Reshaping a nanobody against an acyl carrier protein

The surface this nanobody covers is a mix of short helices and loops on an acyl carrier protein from Pelagicoccus. An acidic stretch runs along one side, and a patch of hydrophobic side chains lies beside it.

The target sequence: MTSEDILVRIHKILTIDLDLAEGEEIAPDTNLIAEGFLDSINAMRLVSKIESEFDTKIPPRDLVPANFLSEQAMADYLARTLTPS

The starting nanobody: QVQLVESGGGLVQAGGSLRLSCAASGFTFSSSAMHWYRQAPGKEREWVAAISGRRGRTHYADSVKGRFTISRDNAKNTVYLQMNSLKPEDTAVYYCNVKPEDAESLFASYWGQGTQVTVSA

Modelled complex:
């Protein structure tokens, strides 16, 4: 699975499944924390949805803002961890 | 050291208005998204509104859209919640919150002590 494929699926999670954007545009590099889209409560929902979507379990040490700061950050993290060659 | 101090709560009749303030210190306020939450007795804490740091973009829970307005004054390091058309179900302790980008955990954030809002029928 490529980073581009992962990015498309993350975008759908944010904008459709969780409806975090509320009709606003989210670009791949949009800072979700600084722009106020991501809070402590919906971050738990986001992680749960990602784990379900990609059939994975994110270790607690990786549950840090840097890995979830943007769609691109999440896609890069998942590409790195889902393809452990 | 991050500090958040809420004020402006009180007793108000249904249909009335209150403006809450949250004075912030100990972090780069102007670039940080700020949030309001509330917790009614016996209920879980509920997210209410957010305002982004850089663009002032606002977000609201459905239950308060059109009635509440979040705003900020970066010169005073203060975020506000203007609450209009108050209903008895808005009765809660209101909390200010910030989630720093450099926290050790995605779920970590900082909370104020809260300010009580009571809306009587």
């Amino acid at each position: 699975m490529t980073s581009e494929d992962i990015l498309v699926r993350i975008h759908k999670i944010l904008t459709i499944d969780l409806d975090l954007a509320e009709g606003e545009e989210i670009a791949p590099d949009t800072n979700l924390i600084a722009e106020g889209f991501l809070d402590s409560i919906n971050a738990m929902r986001l992680v749960s949805k990602i784990e379900s979507e990609f059939d994975t379990k994110i270790p607690p040490r990786d549950l840090v803002p840097a890995n979830f700061l943007s769609e691109q950050a999440m896609a890069d993290y998942l590409a790195r961890t889902l393809t452990p060659s | 050291q991050v500090q958040l101090v809420e004020s402006g709560g009180g007793l108000v009749q249904a249909g009335g208005s209150l403006r809450l303030s949250c004075a912030a210190s100990g972090f780069t306020f102007s670039s940080s998204a700020m949030h309001w939450y509330r917790q009614a007795p016996g209920k879980e804490r509920e997210w209410v509104a957010a305002i982004s740091g850089r663009r002032g973009r606002t977000h609201y829970a459905d239950s308060v859209k059109g009635r509440f307005t979040i705003s900020r004054d970066n010169a005073k390091n203060t975020v506000y919640l203007q609450m209009n058309s108050l209903k008895p179900e808005d009765t809660a302790v209101y909390y200010c919150n910030v989630k720093p980008e450099d926290a050790e955990s995605l779920f970590a954030s900082y909370w104020g002590q809260g300010t009580q809002v009571t809306v009587s029928a």

All structures here are computer models, and every outcome is a prediction drawn from them, with nothing measured. Residues are numbered sequentially along each chain, without an antibody numbering scheme.

At the start, the nanobody's CDR1 and CDR2 loops lie along target residues 34 to 39, with its Arg57 forming a salt bridge to target Glu24. In CDR3, Leu106 and Phe107 sit on the hydrophobic patch around target Ala43 and Leu63. Each mutant is built from, and compared with, the running best, initially this design.

What does H59L/N97L/E104P do?

Result: It is predicted to stabilize the complex and becomes the running best. In CDR2, His59 hydrogen bonds to the target's Glu35 backbone and rests on Gly36 and Phe37; leucine gives up that bond and lies against target Glu24 and Phe37. In CDR3, Leu97 reaches target Asp39 where asparagine has no steady partner, while position 104 stays peripheral. Framework Trp47 also meets target Glu22, though the binder's Asp62 comes near that like charge. Added packing may explain the gain, but no single replacement can be credited.

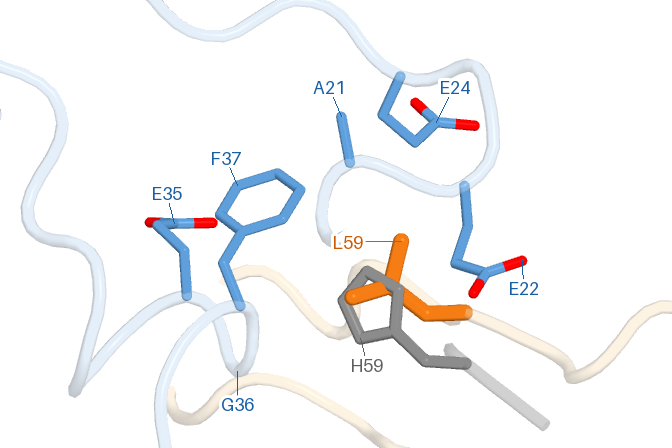
H59L near target Glu24, Glu35 and Phe37, with the old side chain gray, the new one orange and the target blue. Dashes in these pictures mark polar contacts in a single prediction; the text goes by what most predictions agree on, which may be fewer bonds.

How does S52T/L106W fare?

Result: Strong destabilization is predicted, and the mutant has no reliable placement on the target. Binder Ser52 normally lies against target Glu35, while Leu106 nestles among target Ala43, Leu63, Val64 and Phe68. Tryptophan may be too large there, though threonine's extra methyl could also interfere.

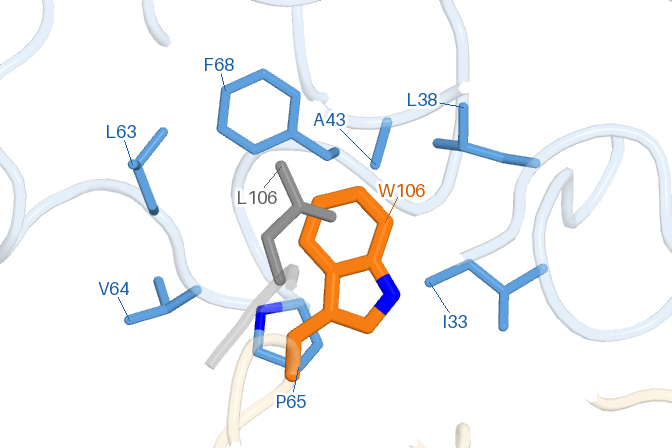
L106W among target Ala43, Leu63, Val64 and Phe68.

What about K99L alone?

Result: This replacement is predicted to stabilize the complex and is carried forward. Lys99 in CDR3 touches target Ile33, Asp39 and Ser40, and leucine keeps the first two. Binder Leu97 picks up target Ile41 and binder Glu101 picks up Leu69, while binder Leu106 loses its packing against Leu63. Despite the nearby aspartate, the site seems to favor a substantial nonpolar side chain over a positive charge, perhaps because of Ile33.

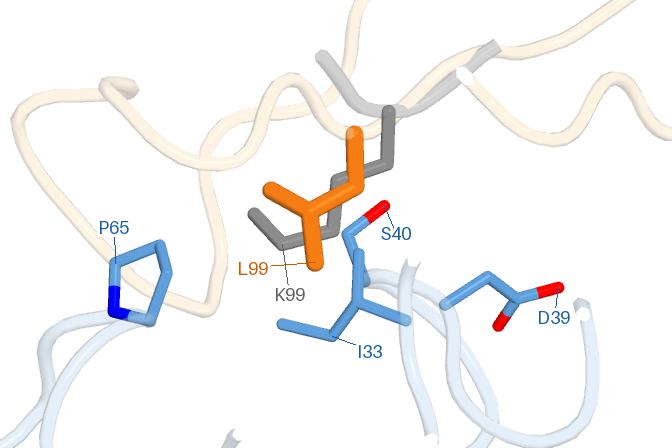
K99L beside target Ile33, Asp39 and Ser40.

What happens with A33V/P100H/A108P?

Result: The complex is predicted to be much less stable. Ala33 in CDR1 rests on target Ala34, whereas valine only grazes target Ile33. His100 remains marginal, and Pro108 settles against target Ser40. Despite some new contacts, binder His35, Tyr37 and Trp47 lose packing against target Gly36, Asp39 and Glu22, respectively, suggesting that this side of the interface shifts.

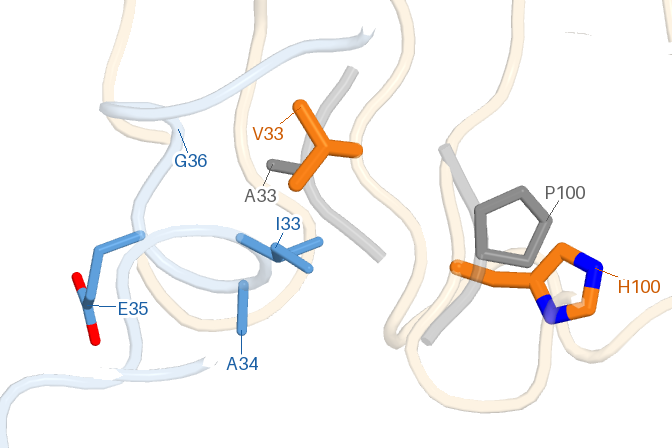
A33V/P100H, with target Ile33, Ala34, Glu35 and Gly36.

How does the complex respond to A33F/L99D?

Result: The pair is predicted to destabilize it greatly, leaving the binding geometry uncertain. Phenylalanine needs far more room than the alanine next to target Ala34. Aspartate replaces leucine's contact with target Ile33 and would put a negative charge near target Asp39. Either could be costly.

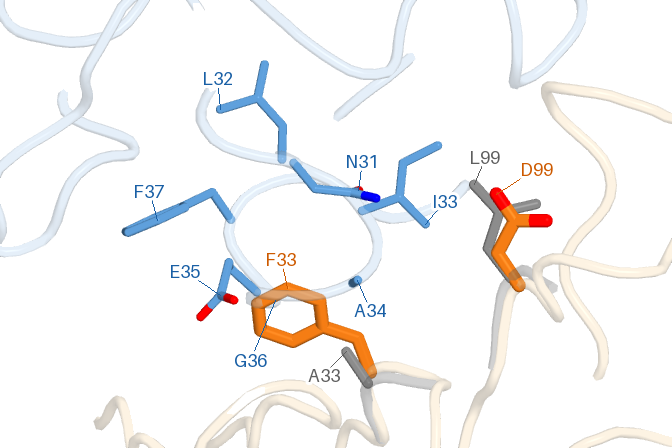
A33F/L99D overlaid on the running best's pose, near target Ile33, Ala34 and Glu35.

And A33D/A108G?

Result: A large loss of stability is predicted, with no trustworthy model of the complex. Aspartate would bring charge to the small contact with target Ala34, near acidic Glu35. Binder Ala108 only brushes target Ser40, but glycine could loosen CDR3.

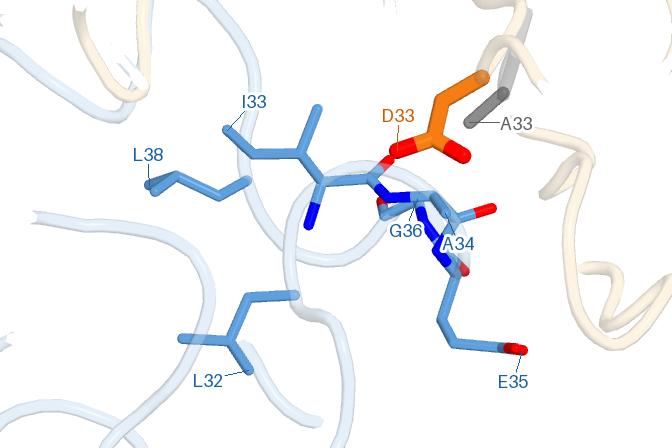
A33D overlaid on the running best's pose, beside target Ala34 and Glu35.

What is the effect of L99S/E101D/S105I?

Result: These CDR3 replacements are predicted to destabilize the complex sharply, and its arrangement is unresolved. Serine offers little of leucine's surface to target Ile33. Binder Glu101 hydrogen bonds to target Asn31 and leans on Leu69, which a shorter aspartate may not reach. Ser105 has only glancing contacts to lose.

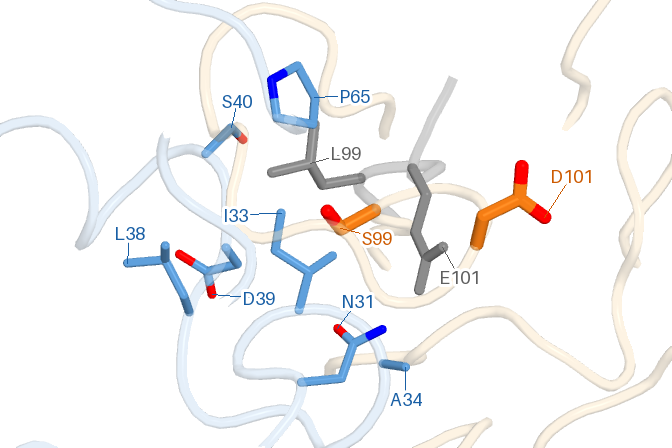
L99S/E101D overlaid on the running best's pose, with target Asn31, Ile33 and Asp39.

Where does P100M/A103S/L106F lead?

Result: It leads to a far less stable predicted complex, with no dependable orientation. Binder positions 100 and 103 only skim target Pro65, whereas Leu106 fits against target Ala43, Val64 and Phe68. An aromatic ring may crowd that site, although the other replacements cloud the cause.

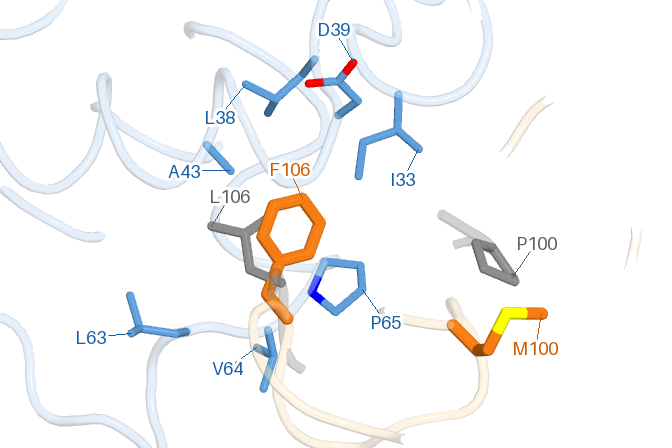
L106F/P100M near target Ala43, Leu63, Val64 and Pro65.

What comes of R54S/L59M in CDR2?

Result: Predicted stability is essentially unchanged, so the running best stays. Arg54 hardly meets the target, while serine hydrogen bonds to target Glu35. Met59 keeps target Phe37 and trades Glu24 for Glu22 and Gly36. New contacts do not necessarily bring a net gain.

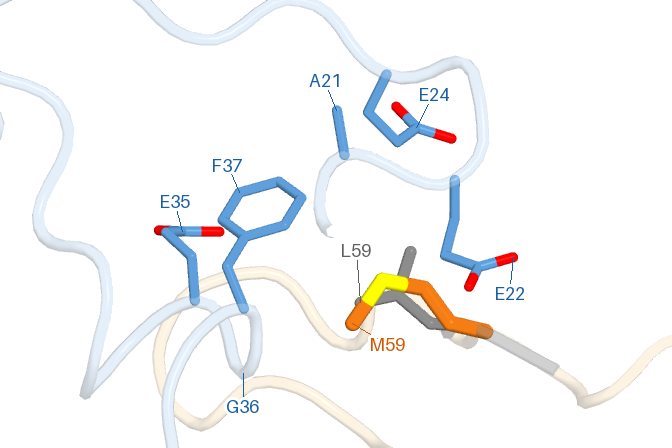
L59M with target Glu22, Glu24, Gly36 and Phe37.

How about S31F/A33F/S52I?

Result: Severe destabilization is predicted, and the nanobody cannot be placed with confidence. Its Ser31 and Ala33 lie by target Ala34, and its Ser52 against Glu35. Enlarging all three may hold CDR1 and CDR2 away from the target, whose Ala34 backbone normally hydrogen bonds to binder Gly53.

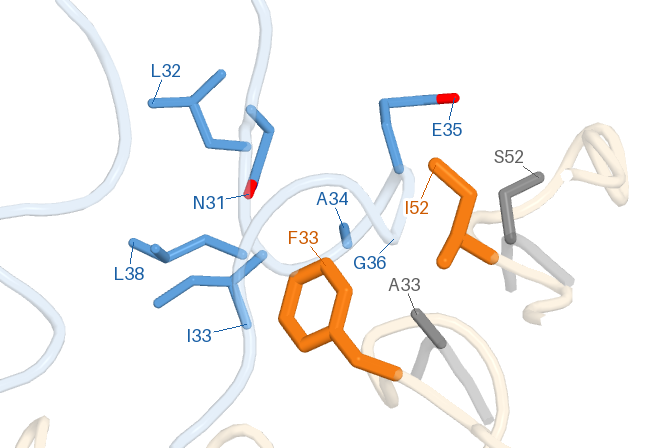
A33F/S52I overlaid on the running best's pose, along target Ala34, Glu35 and Gly36.

What does S105L/S109Y change?

Result: The mutant is predicted to destabilize the complex heavily, with no clear binding mode. Binder Ser105 lightly touches target residues 63 to 65, and Ser109 skirts target Ser40 and Ile41. Such faint contacts do not explain the loss, though the larger side chains may lack room.

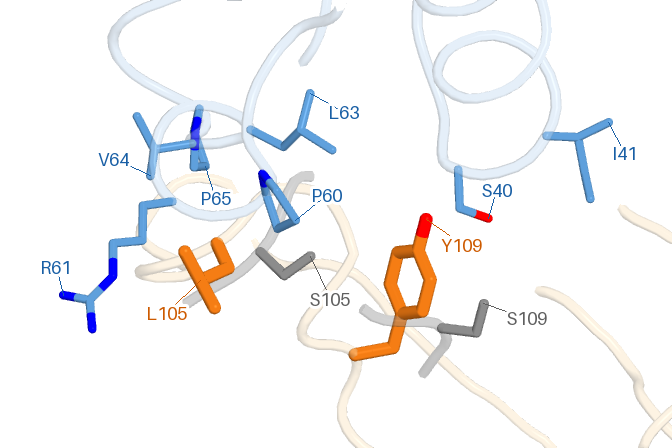
S105L/S109Y near target Ser40, Ile41, Leu63 and Pro65.

What follows from S31Y/L106G?

Result: Predicted stability falls steeply, and no convincing arrangement emerges. Glycine removes the side chain that meets target Ala43, Val64 and Phe68, and its flexibility could weaken the backbone hydrogen bond to target Leu63. Tyrosine also adds bulk near target Ala34.

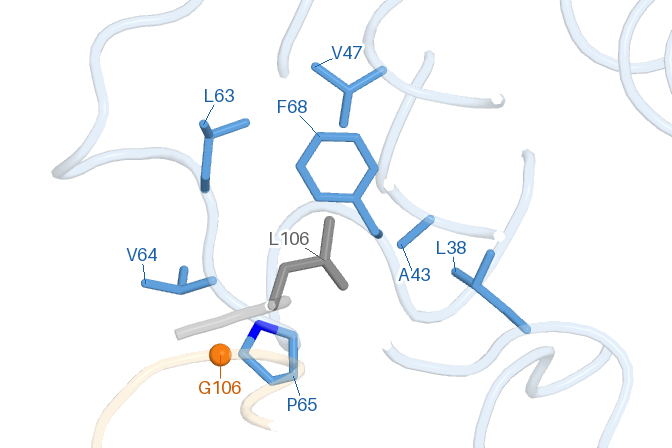
L106G overlaid on the running best's pose, with target Ala43, Leu63, Val64 and Phe68.

How does A103S/S109G compare?

Result: The pair is predicted to stabilize the complex, making this the running best. Ser103 grazes target Pro65 just as alanine does, and Gly109 stays lightly in touch with target Ser40. Binder Leu97 loses target Ile41. The contacts do not account for the gain; a subtle change in CDR3 conformation is one possibility.

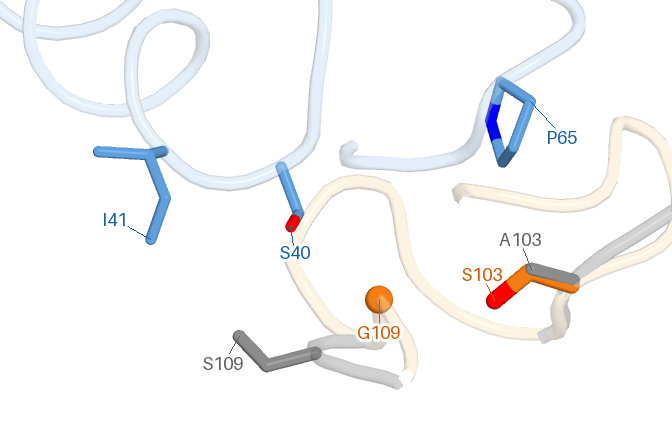
S109G/A103S beside target Ser40, Ile41 and Pro65.

What happens with P104W/S105M?

Result: The prediction is a major destabilization, with the binder's position in doubt. Its Pro104 and Ser105 make only slight contact around target residues 63 to 65. Losing proline's rigidity or adding so much bulk may distort the loop just ahead of Leu106.

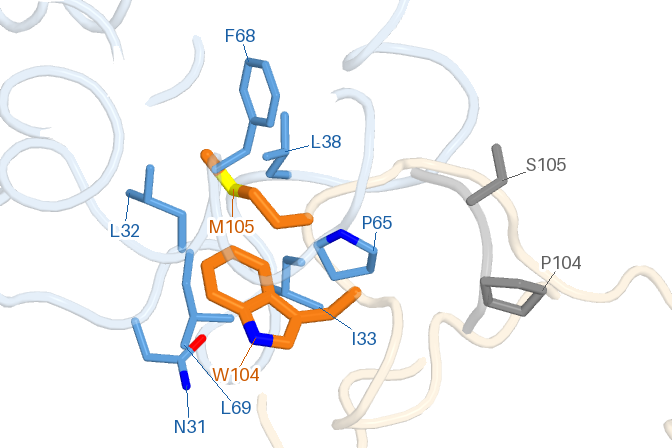
P104W/S105M overlaid on the running best's pose, near target Pro65, Phe68 and Leu69.

What is the outcome of L99P/L106I?

Result: It is predicted to destabilize the complex markedly and yields no credible placement. Proline would constrain the backbone where Leu99 now meets target Ile33, Asp39 and Ser40. Isoleucine keeps a hydrophobic group by target Ala43 and Phe68 but changes its shape. Their separate effects are unknown.

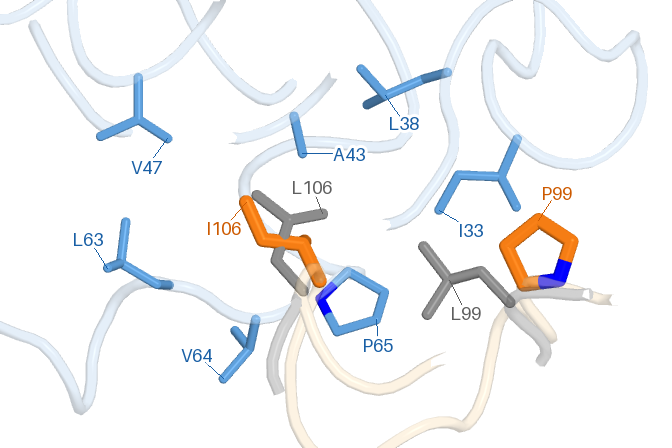
L106I/L99P with target Ile33, Ala43, Leu63 and Val64.

And L99A/P104T?

Result: Here the complex is predicted to lose much of its stability, and its geometry is unclear. Alanine is nonpolar but may be too short to cover target Ile33 as leucine does. Threonine, meanwhile, removes a backbone restraint near target Val64.

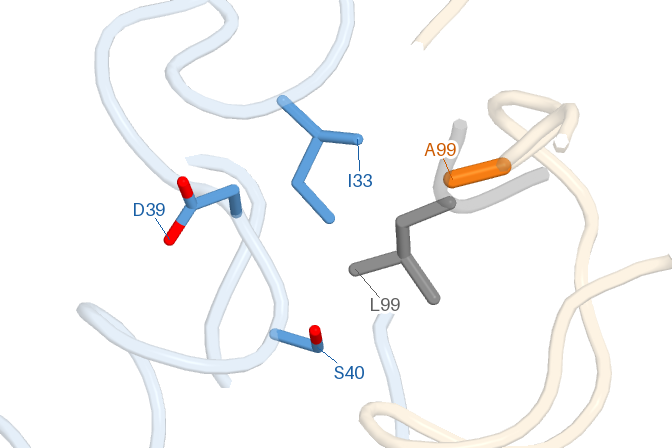
L99A beside target Ile33, Asp39 and Ser40.

What does P100L/L106V do?

Result: This mutant is predicted to stabilize the complex, and both replacements are kept. Leu100, like proline, only brushes target Pro65. Val106 retains leucine's contacts with target Ala43, Val64 and Phe68 and the backbone bond to Leu63, while adding packing against Leu63 and Pro65. Binder Glu101 also reaches target Ile33. The compact valine may let the loop seat more closely, though Leu100 could contribute.

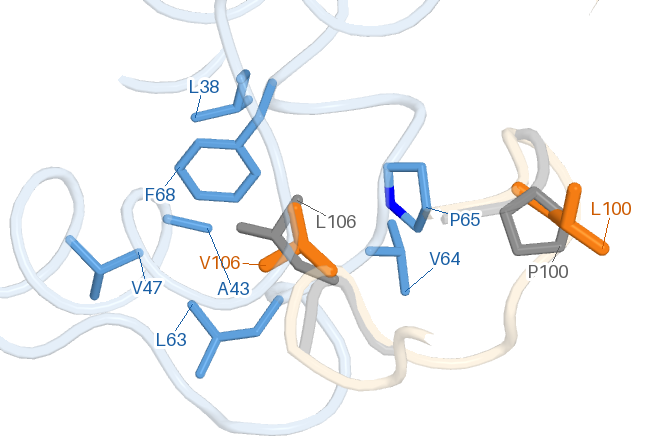
L106V/P100L among target Ala43, Leu63, Val64, Pro65 and Phe68.

The overall best design carries H59L/N97L/K99L/P100L/A103S/E104P/L106V/S109G. Its complex is modeled confidently and is predicted to be far more stable than the starting one.

The final nanobody: QVQLVESGGGLVQAGGSLRLSCAASGFTFSSSAMHWYRQAPGKEREWVAAISGRRGRTLYADSVKGRFTISRDNAKNTVYLQMNSLKPEDTAVYYCLVLLEDSPSVFAGYWGQGTQVTVSA

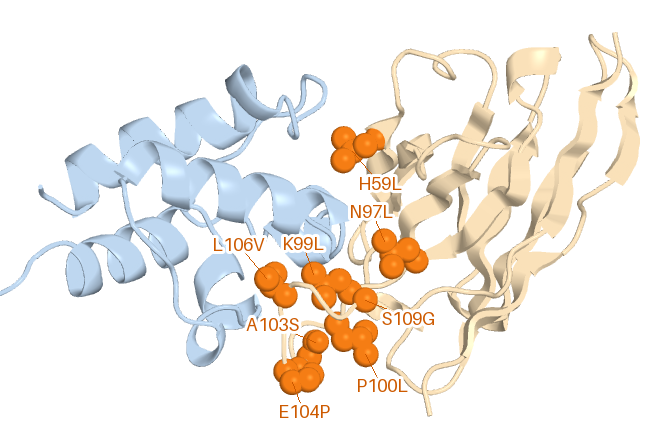
The whole final complex, with the target pale blue, the binder pale orange and side chains that differ from the start as orange spheres.

So what does this target want? The predictions favor a CDR3 that fits its hydrophobic surface closely. That means a compact aliphatic side chain at binder position 106, its backbone bonded to target Leu63, beside Phe107 on target Ala43, Met44, Val47 and Leu63. Leucine at 99, facing target Ile33, is the only gain traced to a single replacement. The favored design also has leucine at 97 against target Asp39 and at 59 against Phe37, where methionine appears tolerable too.

Polar contacts hold the rest of the model together. Binder His35 and Tyr37 hydrogen bond to target Asp39, Glu101 to target Asn31, and Gly53 to the target's Ala34 backbone, while Arg57 now pairs with target Glu35. Small side chains appear to suit binder positions 33, 52, 105 and 109.

The predictions disfavor mutants that enlarge those small residues, put an aromatic ring or glycine at 106, or put a small, acidic or proline residue at 99. Each of those replacements comes with others, so these are cautions about combinations, and the individual causes remain inferred.